User: My target is a YacC family pilotin-like protein from Enterobacterales, and the sequence may be only one domain of it. What does the binding site look like?

Target: MKKFLQLMCLSTLLTWSASSLALTESEAEDMADLTAVFVFLKNDCGYQNLPNGQIRRALVFFAQQNQWDLSNYETYNMKALGEDSYRDLSGIAIPTAKKCKALARDSLSLLAYVK

Starting binder, 94 residues: NDEISDEEIRKAFEVVISILNALAEDPDAADEFSISTKAALMKAVKELAKKNEEYRKELISALESLKDKLQNRNGGGSAVLFLHLIKRALKKIQ

The two are predicted to dock like this:
């Protein structure tokens, strides 16, 4: 059942993610939300040595895995989107230590694919 | 995208709703979803909500239910990435 759910999810989501158009607002927001995770790890979880360049390359890799078109990326105010997302993440009523453990588990492996 | 028919949109909506409802019934299954899959699911939710007002209403309801289930398990700590993404999607489509 869990593998069937994952397969069904991947098949449908890949169909919806395949776009030849420029980066959509929804896609830009997803990138900003993931940026906020890495910023939280740097600012609040002791990962201050994570290079911003590596984070950016990981987000580009993530977008490429989803076949998102980054040609209009600079039309979005990604700093503002990321800061707004970071505030929302910080505001989740979960202790920081628990956030740090879960976010590191879920996101740091993405950095291993890029240098 | 001119090539996406109303029937394809309906099929995608039914799959997304099914996934959200299945996760609400078994929130621990979310740990098997990659960060990529969770983000792509939220992109699909946001895009479907734009396509049809009834879909938007049902997606909001499904996301709120999933959020509540994730928050009620272990205080939500192990699911904080997904809770973050769900909160952001809800903020967008509400």
């Amino acid at each position: 059942m869990k593998k069937f759910l994952q397969l069904m999810c991947l098949s449908t989501l890949l169909t919806w993610s395949a776009s030849s158009l420029a980066l959509t607002e929804s896609e830009a927001e997803d990138m900003a939300d993931l940026t906020a995770v890495f910023v939280f790890l740097k600012n609040d979880c002791g990962y201050q040595n994570l290079p911003n360049g590596q984070i950016r390359r990981a987000l580009v890799f993530f977008a490429q895995q989803n076949q998102w078109d980054l040609s209009n990326y600079e039309t979005y105010n990604m700093k503002a989107l990321g800061e707004d997302s970071y505030r929302d993440l910080s505001g989740i009523a979960i202790p920081t230590a628990k956030k740090c453990k879960a976010l590191a588990r879920d996101s740091l492996s993405l950095l291993a694919y890029v240098k | 995208n001119d090539e996406i028919s109303d029937e394809e949109i309906r099929k995608a909506f039914e799959v997304v709703i099914s996934i959200l409802n299945a996760l609400a019934e078994d929130p621990d299954a979310a740990d098997e979803f990659s960060i990529s899959t969770k983000a792509a699911l939220m992109k699909a939710v946001k895009e479907l909500a734009k396509k049809n007002e009834e879909y938007r209403k049902e997606l909001i309801s499904a996301l709120e239910s999933l959020k509540d289930k994730l928050q009620n398990r272990n205080g939500g700590g192990s699911a904080v990435l997904f809770l973050h993404l769900i909160k952001r999607a809800l903020k967008k489509i509400q």

Reply: It is mostly helical and has two characters. Greasy residues such as the target's Trp16, Leu34, Phe62, Leu103 and Leu110 offer places to pack, while Glu25, Glu27, Glu29, Asp30, Asp33, Asp84 and Asp88 make much of the surface acidic. The starting binder covers it mainly with its helices 3 and 5. Nothing here has been tested at the bench: structures and outcomes alike are computed predictions.

User: Take the starting binder as the baseline. Is the mutant with glutamate 47 to methionine in helix 3, plus glycine 77 to arginine and serine 78 to lysine in the loop before helix 5, a stronger binder?

Reply: No, it is predicted to be weaker, so the baseline stays. Glu47 hydrogen-bonds to the target's Ser26; Met47 packs on Trp16 instead. Arg77 packs on the target's Lys98, and that meeting of two positive charges is a plausible cost. Lys78 keeps the backbone hydrogen bond to Arg105.

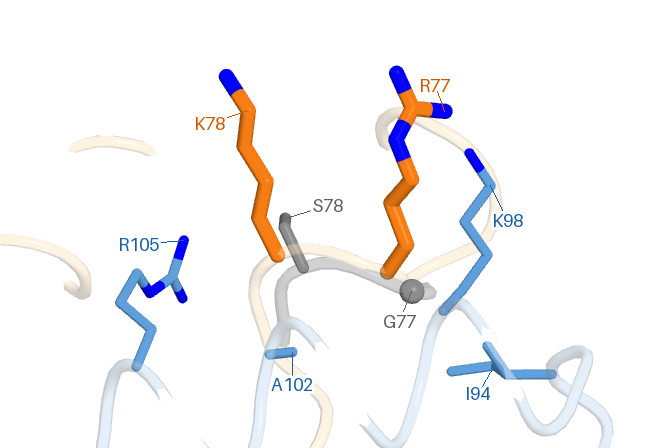
Glycine 77 to arginine and serine 78 to lysine near the target's Ile94, Lys98, Ala102 and Arg105, with old side chains gray, new ones orange and target residues blue. Each close-up shows one of several predicted models, with close polar atoms joined by dashes; a bond that most other predictions lack is treated as absent in the text.

User: Can I order valine 15 to alanine in helix 1, with serine 36 to phenylalanine and lysine 50 to arginine in helix 3, without worrying about losing binding?

Reply: Yes, binding is expected to hold steady, though the baseline is not replaced. Ser36 packs only on the target's Phe62, while Phe36 also reaches Phe61, Gln65 and Leu110. Yet Lys46 loses its contacts with Ser26, which may offset that gain. Neither Ala15 nor Arg50 finds a steady partner.

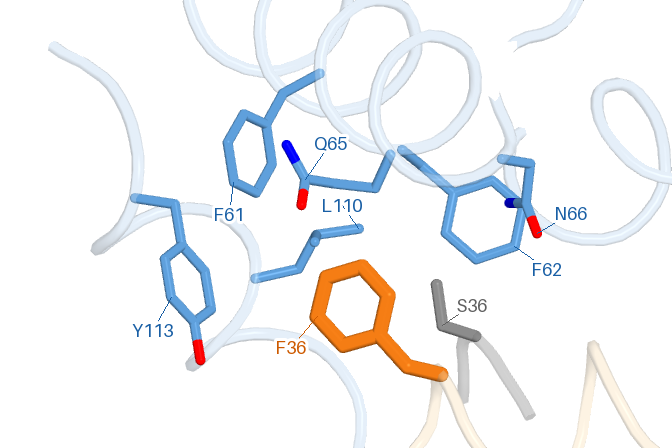
Serine 36 to phenylalanine beside the target's Phe61, Phe62, Gln65, Asn66, Leu110 and Tyr113.

User: Rate serine 36 to proline and leucine 48 to phenylalanine, both in helix 3, with lysine 91 to arginine in helix 5.

Reply: Negative, most likely, and by a large predicted margin; the baseline stays. Arg91 keeps the salt bridges to the target's Asp84 and Asp88, and Phe48 gains packing on Trp16. Pro36 still packs on Phe62, but proline tends to disturb a helix, so it is a reasonable suspect. Lys46 also loses its contacts with Ser26.

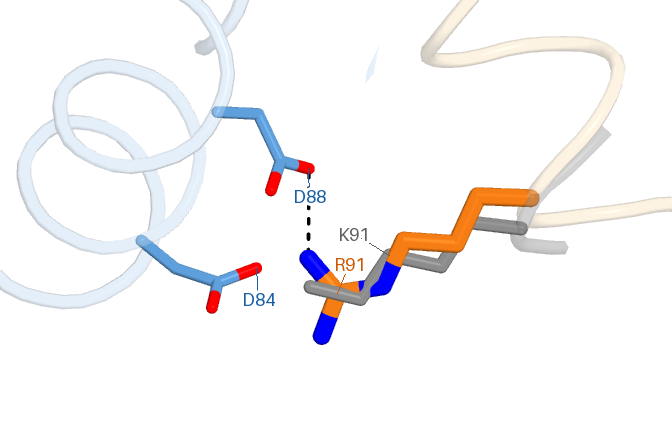
Lysine 91 to arginine facing the target's Asp84 and Asp88.

User: If glutamate 32 to aspartate in helix 2, and leucine 83 to tryptophan and arginine 88 to lysine in helix 5, were the only differences from the baseline, would binding remain the same?

Reply: No, it would decrease sharply, according to the prediction, and the baseline stays. In the baseline, Arg88 forms salt bridges with the target's Asp33, Asp84 and Asp88, and Leu83 only grazes Ile92 and Ile94. For this mutant the model settles on no reliable placement, so there are no new contacts to interpret and no single edit to blame.

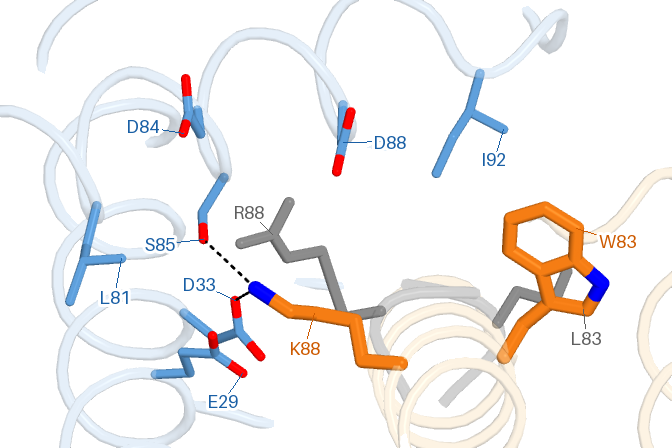
Arginine 88 to lysine and leucine 83 to tryptophan, with the target's Glu29, Asp33, Leu81, Asp84, Ser85, Asp88 and Ile92.

User: With valine 15 to isoleucine and alanine 22 to glutamate in helix 1, and valine 80 to phenylalanine in helix 5, is binding tightened or loosened?

Reply: Loosened, by the look of the prediction, and greatly; the baseline stays. Phe80 keeps Val80's packing on the target's Ile92, Ile94, Lys99 and Leu103 and adds Leu89. Ile15 and Glu22 make only glancing contacts. The contacts don't explain so large a drop, though the bulkier ring may fit poorly.

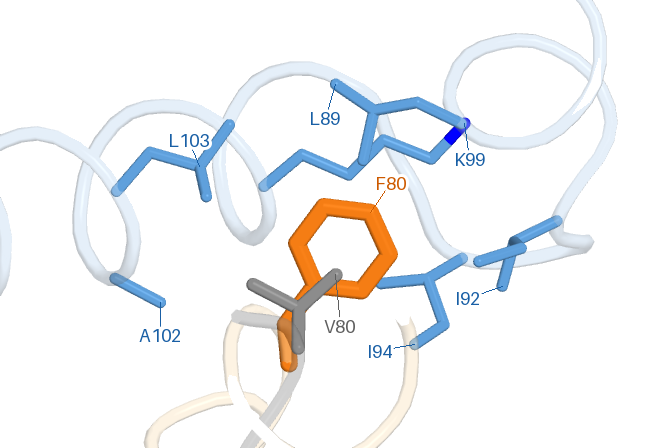
Valine 80 to phenylalanine among the target's Leu89, Ile92, Ile94, Lys99, Ala102 and Leu103.

User: How's binding affected by lysine 11 to arginine in helix 1, alanine 39 to phenylalanine in helix 3 and leucine 70 to isoleucine in helix 4?

Reply: Positively, the prediction says, and this mutant becomes the baseline. Ala39 packs on the target's Asp30 and Phe62; Phe39 keeps both and adds Asp33 and Leu34. More greasy surface there probably helps. Residues 11 and 70 have no steady target contact before or after, but the edits came together, so the credit isn't isolated.

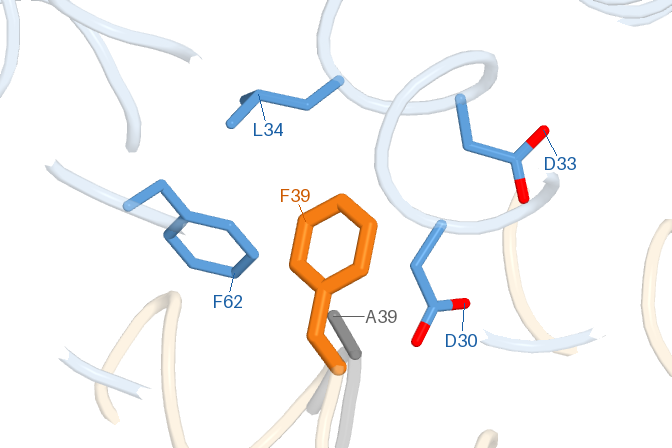
Alanine 39 to phenylalanine against the target's Asp30, Asp33, Leu34 and Phe62.

User: On that new baseline, is the mutant with isoleucine 19 to glycine in helix 1, alanine 29 to lysine in helix 2 and leucine 48 to valine in helix 3 a stronger binder?

Reply: No, it is predicted to be equivalent, and the baseline stays. Ile19 loses its packing on the target's Leu5 and Cys9, Ala29 its contact with Lys2, and Leu48 its contact with Trp16. As the set costs nothing noticeable, these contacts probably contribute little.

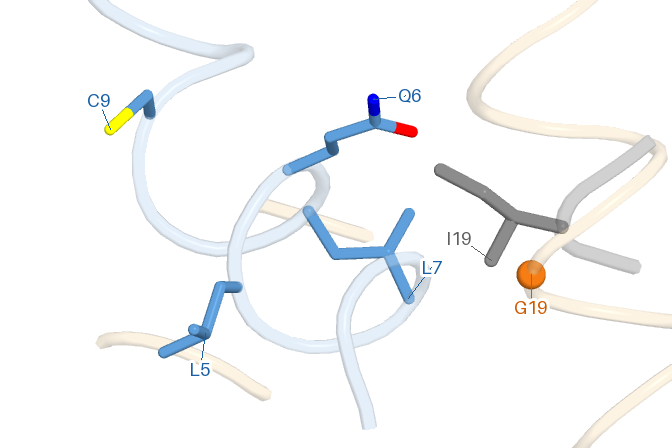
Isoleucine 19 to glycine near the target's Leu5, Gln6, Leu7 and Cys9.

User: Can I order glycine 76 to methionine in the loop, with arginine 88 to aspartate and lysine 91 to histidine in helix 5, without worrying about losing binding?

Reply: No, predicted binding drops a long way, and the baseline stays. Arg88's salt bridges to the target's Asp33, Asp84 and Asp88 vanish, and Asp88 of the binder now sits near Glu29 and Asp33, where like charges should repel. His91 also loses Lys91's salt bridges to Asp84 and Asp88. Met76 does gain packing on Ile94.

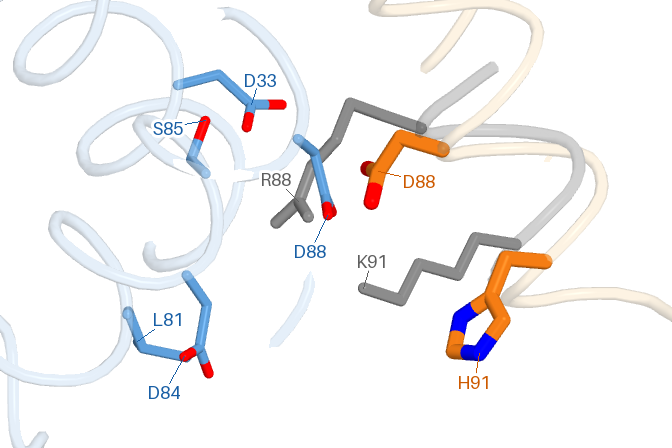
Arginine 88 to aspartate and lysine 91 to histidine opposite the target's Asp33, Leu81, Asp84, Ser85 and Asp88.

User: Rate serine 36 to phenylalanine and lysine 50 to arginine in helix 3, combined with lysine 92 to alanine in helix 5.

Reply: Positive, most likely: the mutant is predicted to bind better and becomes the baseline. Phe36 packs on the target's Phe62, Gln65 and Leu110. Arg50 now forms salt bridges with Glu25 and Glu29 and hydrogen-bonds to Ser26, which may make up for the salt bridges Lys92 gives up to those same acids. Which edit matters most is not separated.

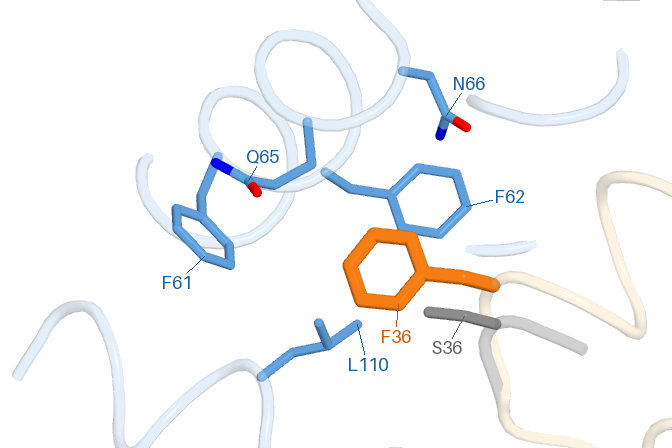
Serine 36 to phenylalanine beside the target's Phe61, Phe62, Gln65, Asn66 and Leu110.

User: From this baseline, if isoleucine 19 to alanine in helix 1, and isoleucine 35 to tyrosine and glutamate 47 to tyrosine in helix 3, were the only differences, would binding remain the same?

Reply: No, it would decrease strongly, by prediction; the baseline stays. Tyr35 gains packing on the target's Leu34 and Phe62 and a hydrogen bond to Ser107, but loses Leu110. Tyr47 keeps Trp16 but loses Glu47's hydrogen bonds to Thr24 and Ser26, a likely part of the cost. Ala19 barely reaches Leu5.

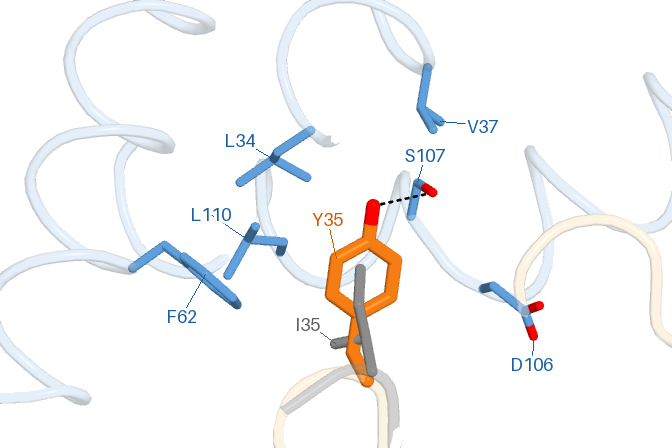
Isoleucine 35 to tyrosine among the target's Leu34, Val37, Phe62, Asp106, Ser107 and Leu110.

User: With aspartate 6 to proline in helix 1, and glutamate 64 to lysine and lysine 69 to glutamate in helix 4, is binding tightened or loosened?

Reply: Seemingly neither, in the prediction, so the baseline stays. None of the three positions has a steady target contact before or after, which probably explains the lack of effect.

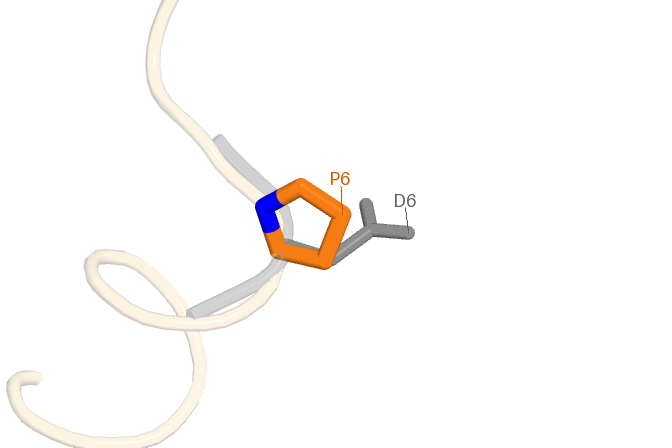
Aspartate 6 to proline, with no target residue close enough to be drawn.

User: How's binding affected by serine 18 to phenylalanine in helix 1, with phenylalanine 39 to tyrosine and arginine 50 to lysine in helix 3?

Reply: Negatively, the prediction says, and the baseline stays. Phe18 gains packing on the target's Phe4 and Met8. Tyr39 keeps all of Phe39's packing and adds a hydrogen bond to the backbone of Leu34. Lys50, however, loses the salt bridges to Glu25 and Glu29, the likeliest visible cost.

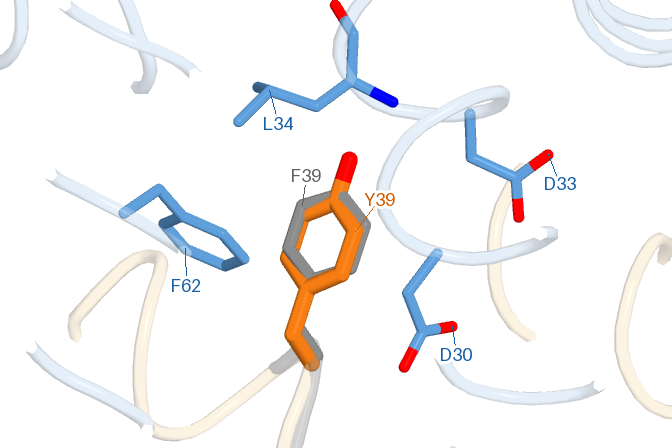
Phenylalanine 39 to tyrosine against the target's Asp30, Asp33, Leu34 and Phe62.

User: Is the mutant with isoleucine 9 to valine and valine 15 to leucine in helix 1, and arginine 88 to glutamine in helix 5, a stronger binder?

Reply: No, it is predicted to be equivalent, and the baseline stays. Gln88 gives up three salt bridges but keeps packing on the target's Asp33 and hydrogen-bonds to it. Leu15 gains Thr12, and Val9 only brushes Trp16. The retained polar contact may soften the loss of charge.

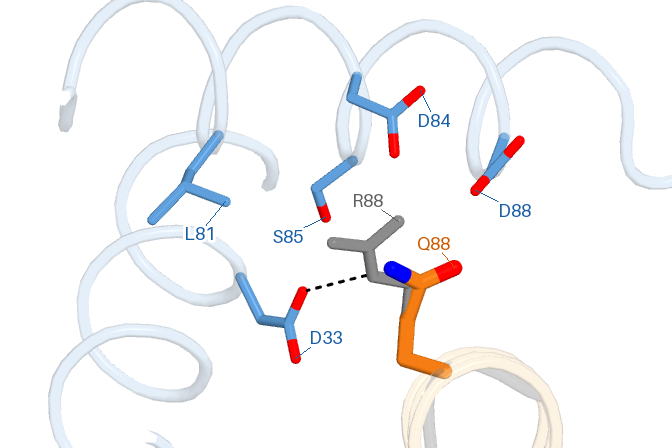
Arginine 88 to glutamine near the target's Asp33, Leu81, Asp84, Ser85 and Asp88.

User: Can I order lysine 43 to leucine in helix 3, with leucine 81 to phenylalanine and arginine 88 to glutamine in helix 5, without worrying about losing binding?

Reply: No, binding likely drops, on the model's account, and the baseline stays. Leu43 still packs on the target's Glu27 and Trp68 but loses the salt bridge to Glu27. Gln88 keeps only packing on Asp33. Phe81 adds Val37 to Leu81's contacts. Removing two positive charges from an acidic surface is a plausible reason.

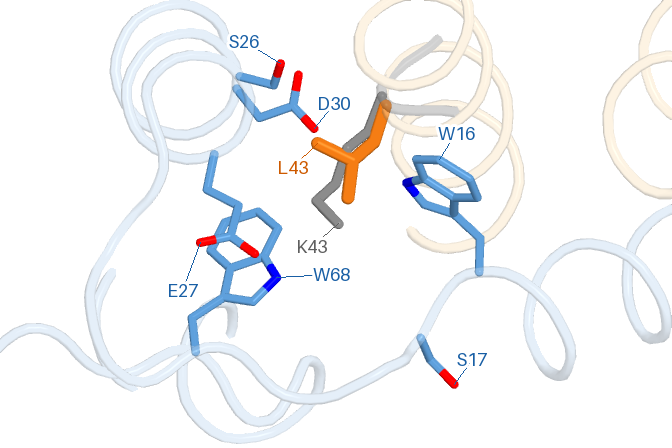
Lysine 43 to leucine near the target's Trp16, Ser17, Ser26, Glu27, Asp30 and Trp68.

User: Rate lysine 51 to aspartate in helix 3, serine 78 to threonine in the loop and arginine 88 to tyrosine in helix 5.

Reply: Negative, most likely, with a large predicted loss; the baseline stays. Asp51 loses Lys51's packing on the target's Trp16, while Thr78 keeps the backbone hydrogen bond to Arg105. Tyr88 packs on Glu29, Asp33 and Ser85 but has no charge to pair with the acids. That may contribute, although neutral Gln88 was tolerated in one set.

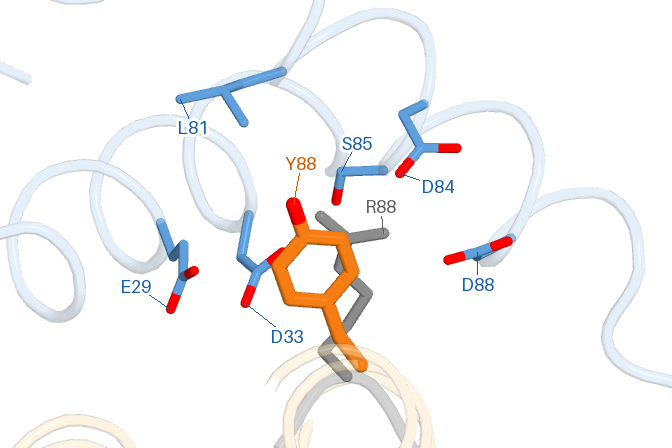
Arginine 88 to tyrosine beside the target's Glu29, Asp33, Leu81, Asp84, Ser85 and Asp88.

User: If isoleucine 35 to tryptophan and threonine 37 to valine in helix 3, and arginine 88 to asparagine in helix 5, were the only differences from the baseline, would binding remain the same?

Reply: No, it would decrease greatly, by prediction; the baseline stays. Trp35 keeps the target's Leu110 and gains Phe62 but loses Asp106 and Ser107. Asn88 hydrogen-bonds to Asp33 and Ser85 without the salt bridges, and Val37 adds only glancing contacts. A large ring at 35 may simply be too bulky.

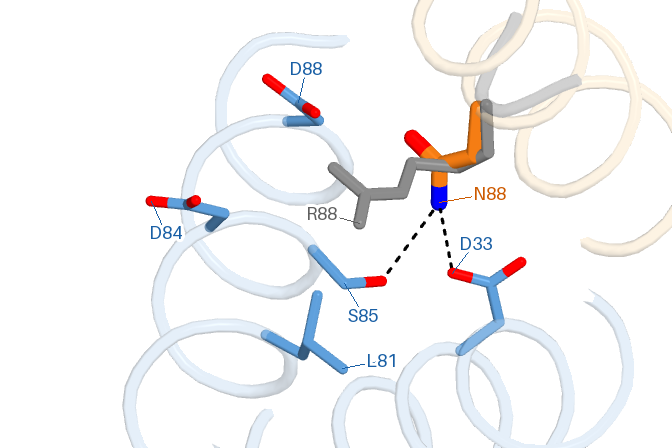
Arginine 88 to asparagine opposite the target's Asp33, Leu81, Asp84, Ser85 and Asp88.

User: With leucine 23 to isoleucine in helix 1, phenylalanine 39 to tyrosine in helix 3 and serine 78 to aspartate in the loop, is binding tightened or loosened?

Reply: Loosened, by the look of the prediction, and the baseline stays. Tyr39 again keeps Phe39's packing and adds the hydrogen bond to the target's Leu34 backbone. Asp78 keeps the backbone hydrogen bond to Arg105, and Ile23 barely meets Leu5. Small losses at His84 and Arg88 don't clearly explain the result.

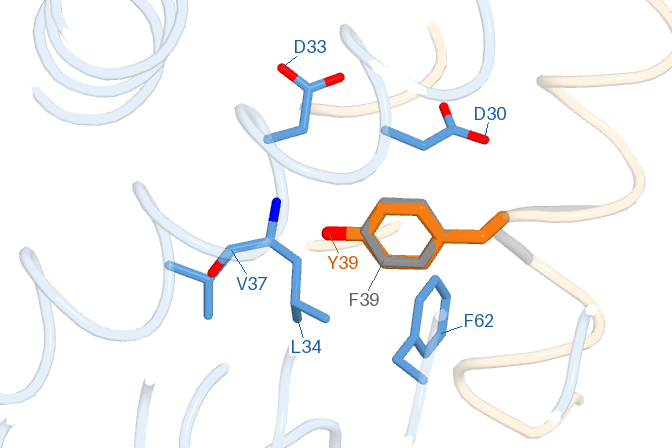
Phenylalanine 39 to tyrosine among the target's Asp30, Asp33, Leu34, Val37 and Phe62.

User: So which design finishes as the best?

Reply: The one with phenylalanine 36, arginine 50 and alanine 92, built on arginine 11, phenylalanine 39 and isoleucine 70. It is predicted to bind far better than the starting binder.

Final binder: NDEISDEEIRRAFEVVISILNALAEDPDAADEFSIFTKFALMKAVKELARKNEEYRKELISALESLKDKIQNRNGGGSAVLFLHLIKRALKAIQ

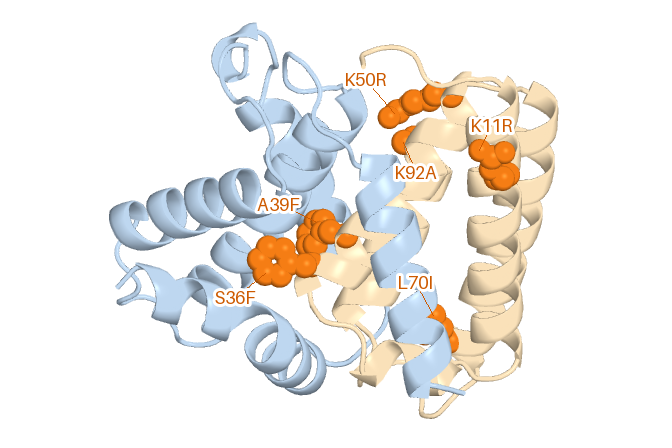
The whole final complex, target pale blue and binder pale orange, with side chains that differ from the start as orange spheres.

User: What does this target want from a binder?

Reply: The predictions favor a greasy face on helix 3 flanked by positive charge. Phenylalanine at 36 and 39 suits the surface around the target's Phe62, with Leu110 near the first and Leu34 near the second. Tyrosine at 39 appears only in weaker sets, despite its extra hydrogen bond. Keep isoleucine at 35, since both larger aromatic replacements fall in much weaker sets, and valine at 80, where phenylalanine does too.

For the acidic surface, keep lysine at 43, 46 and 91, and arginine at 50 and 88. At 88, glutamine is tolerated in one set but not another, while lysine, aspartate, tyrosine and asparagine all sit in much weaker ones. Glutamate 47 is the useful acid, reaching Thr24 and Ser26; methionine and tyrosine there accompany losses.

Avoid adding negative charge facing the target's acids, positive charge near its Lys98, or proline within helix 3. Most edits were tested in groups, so these are leanings, not isolated effects.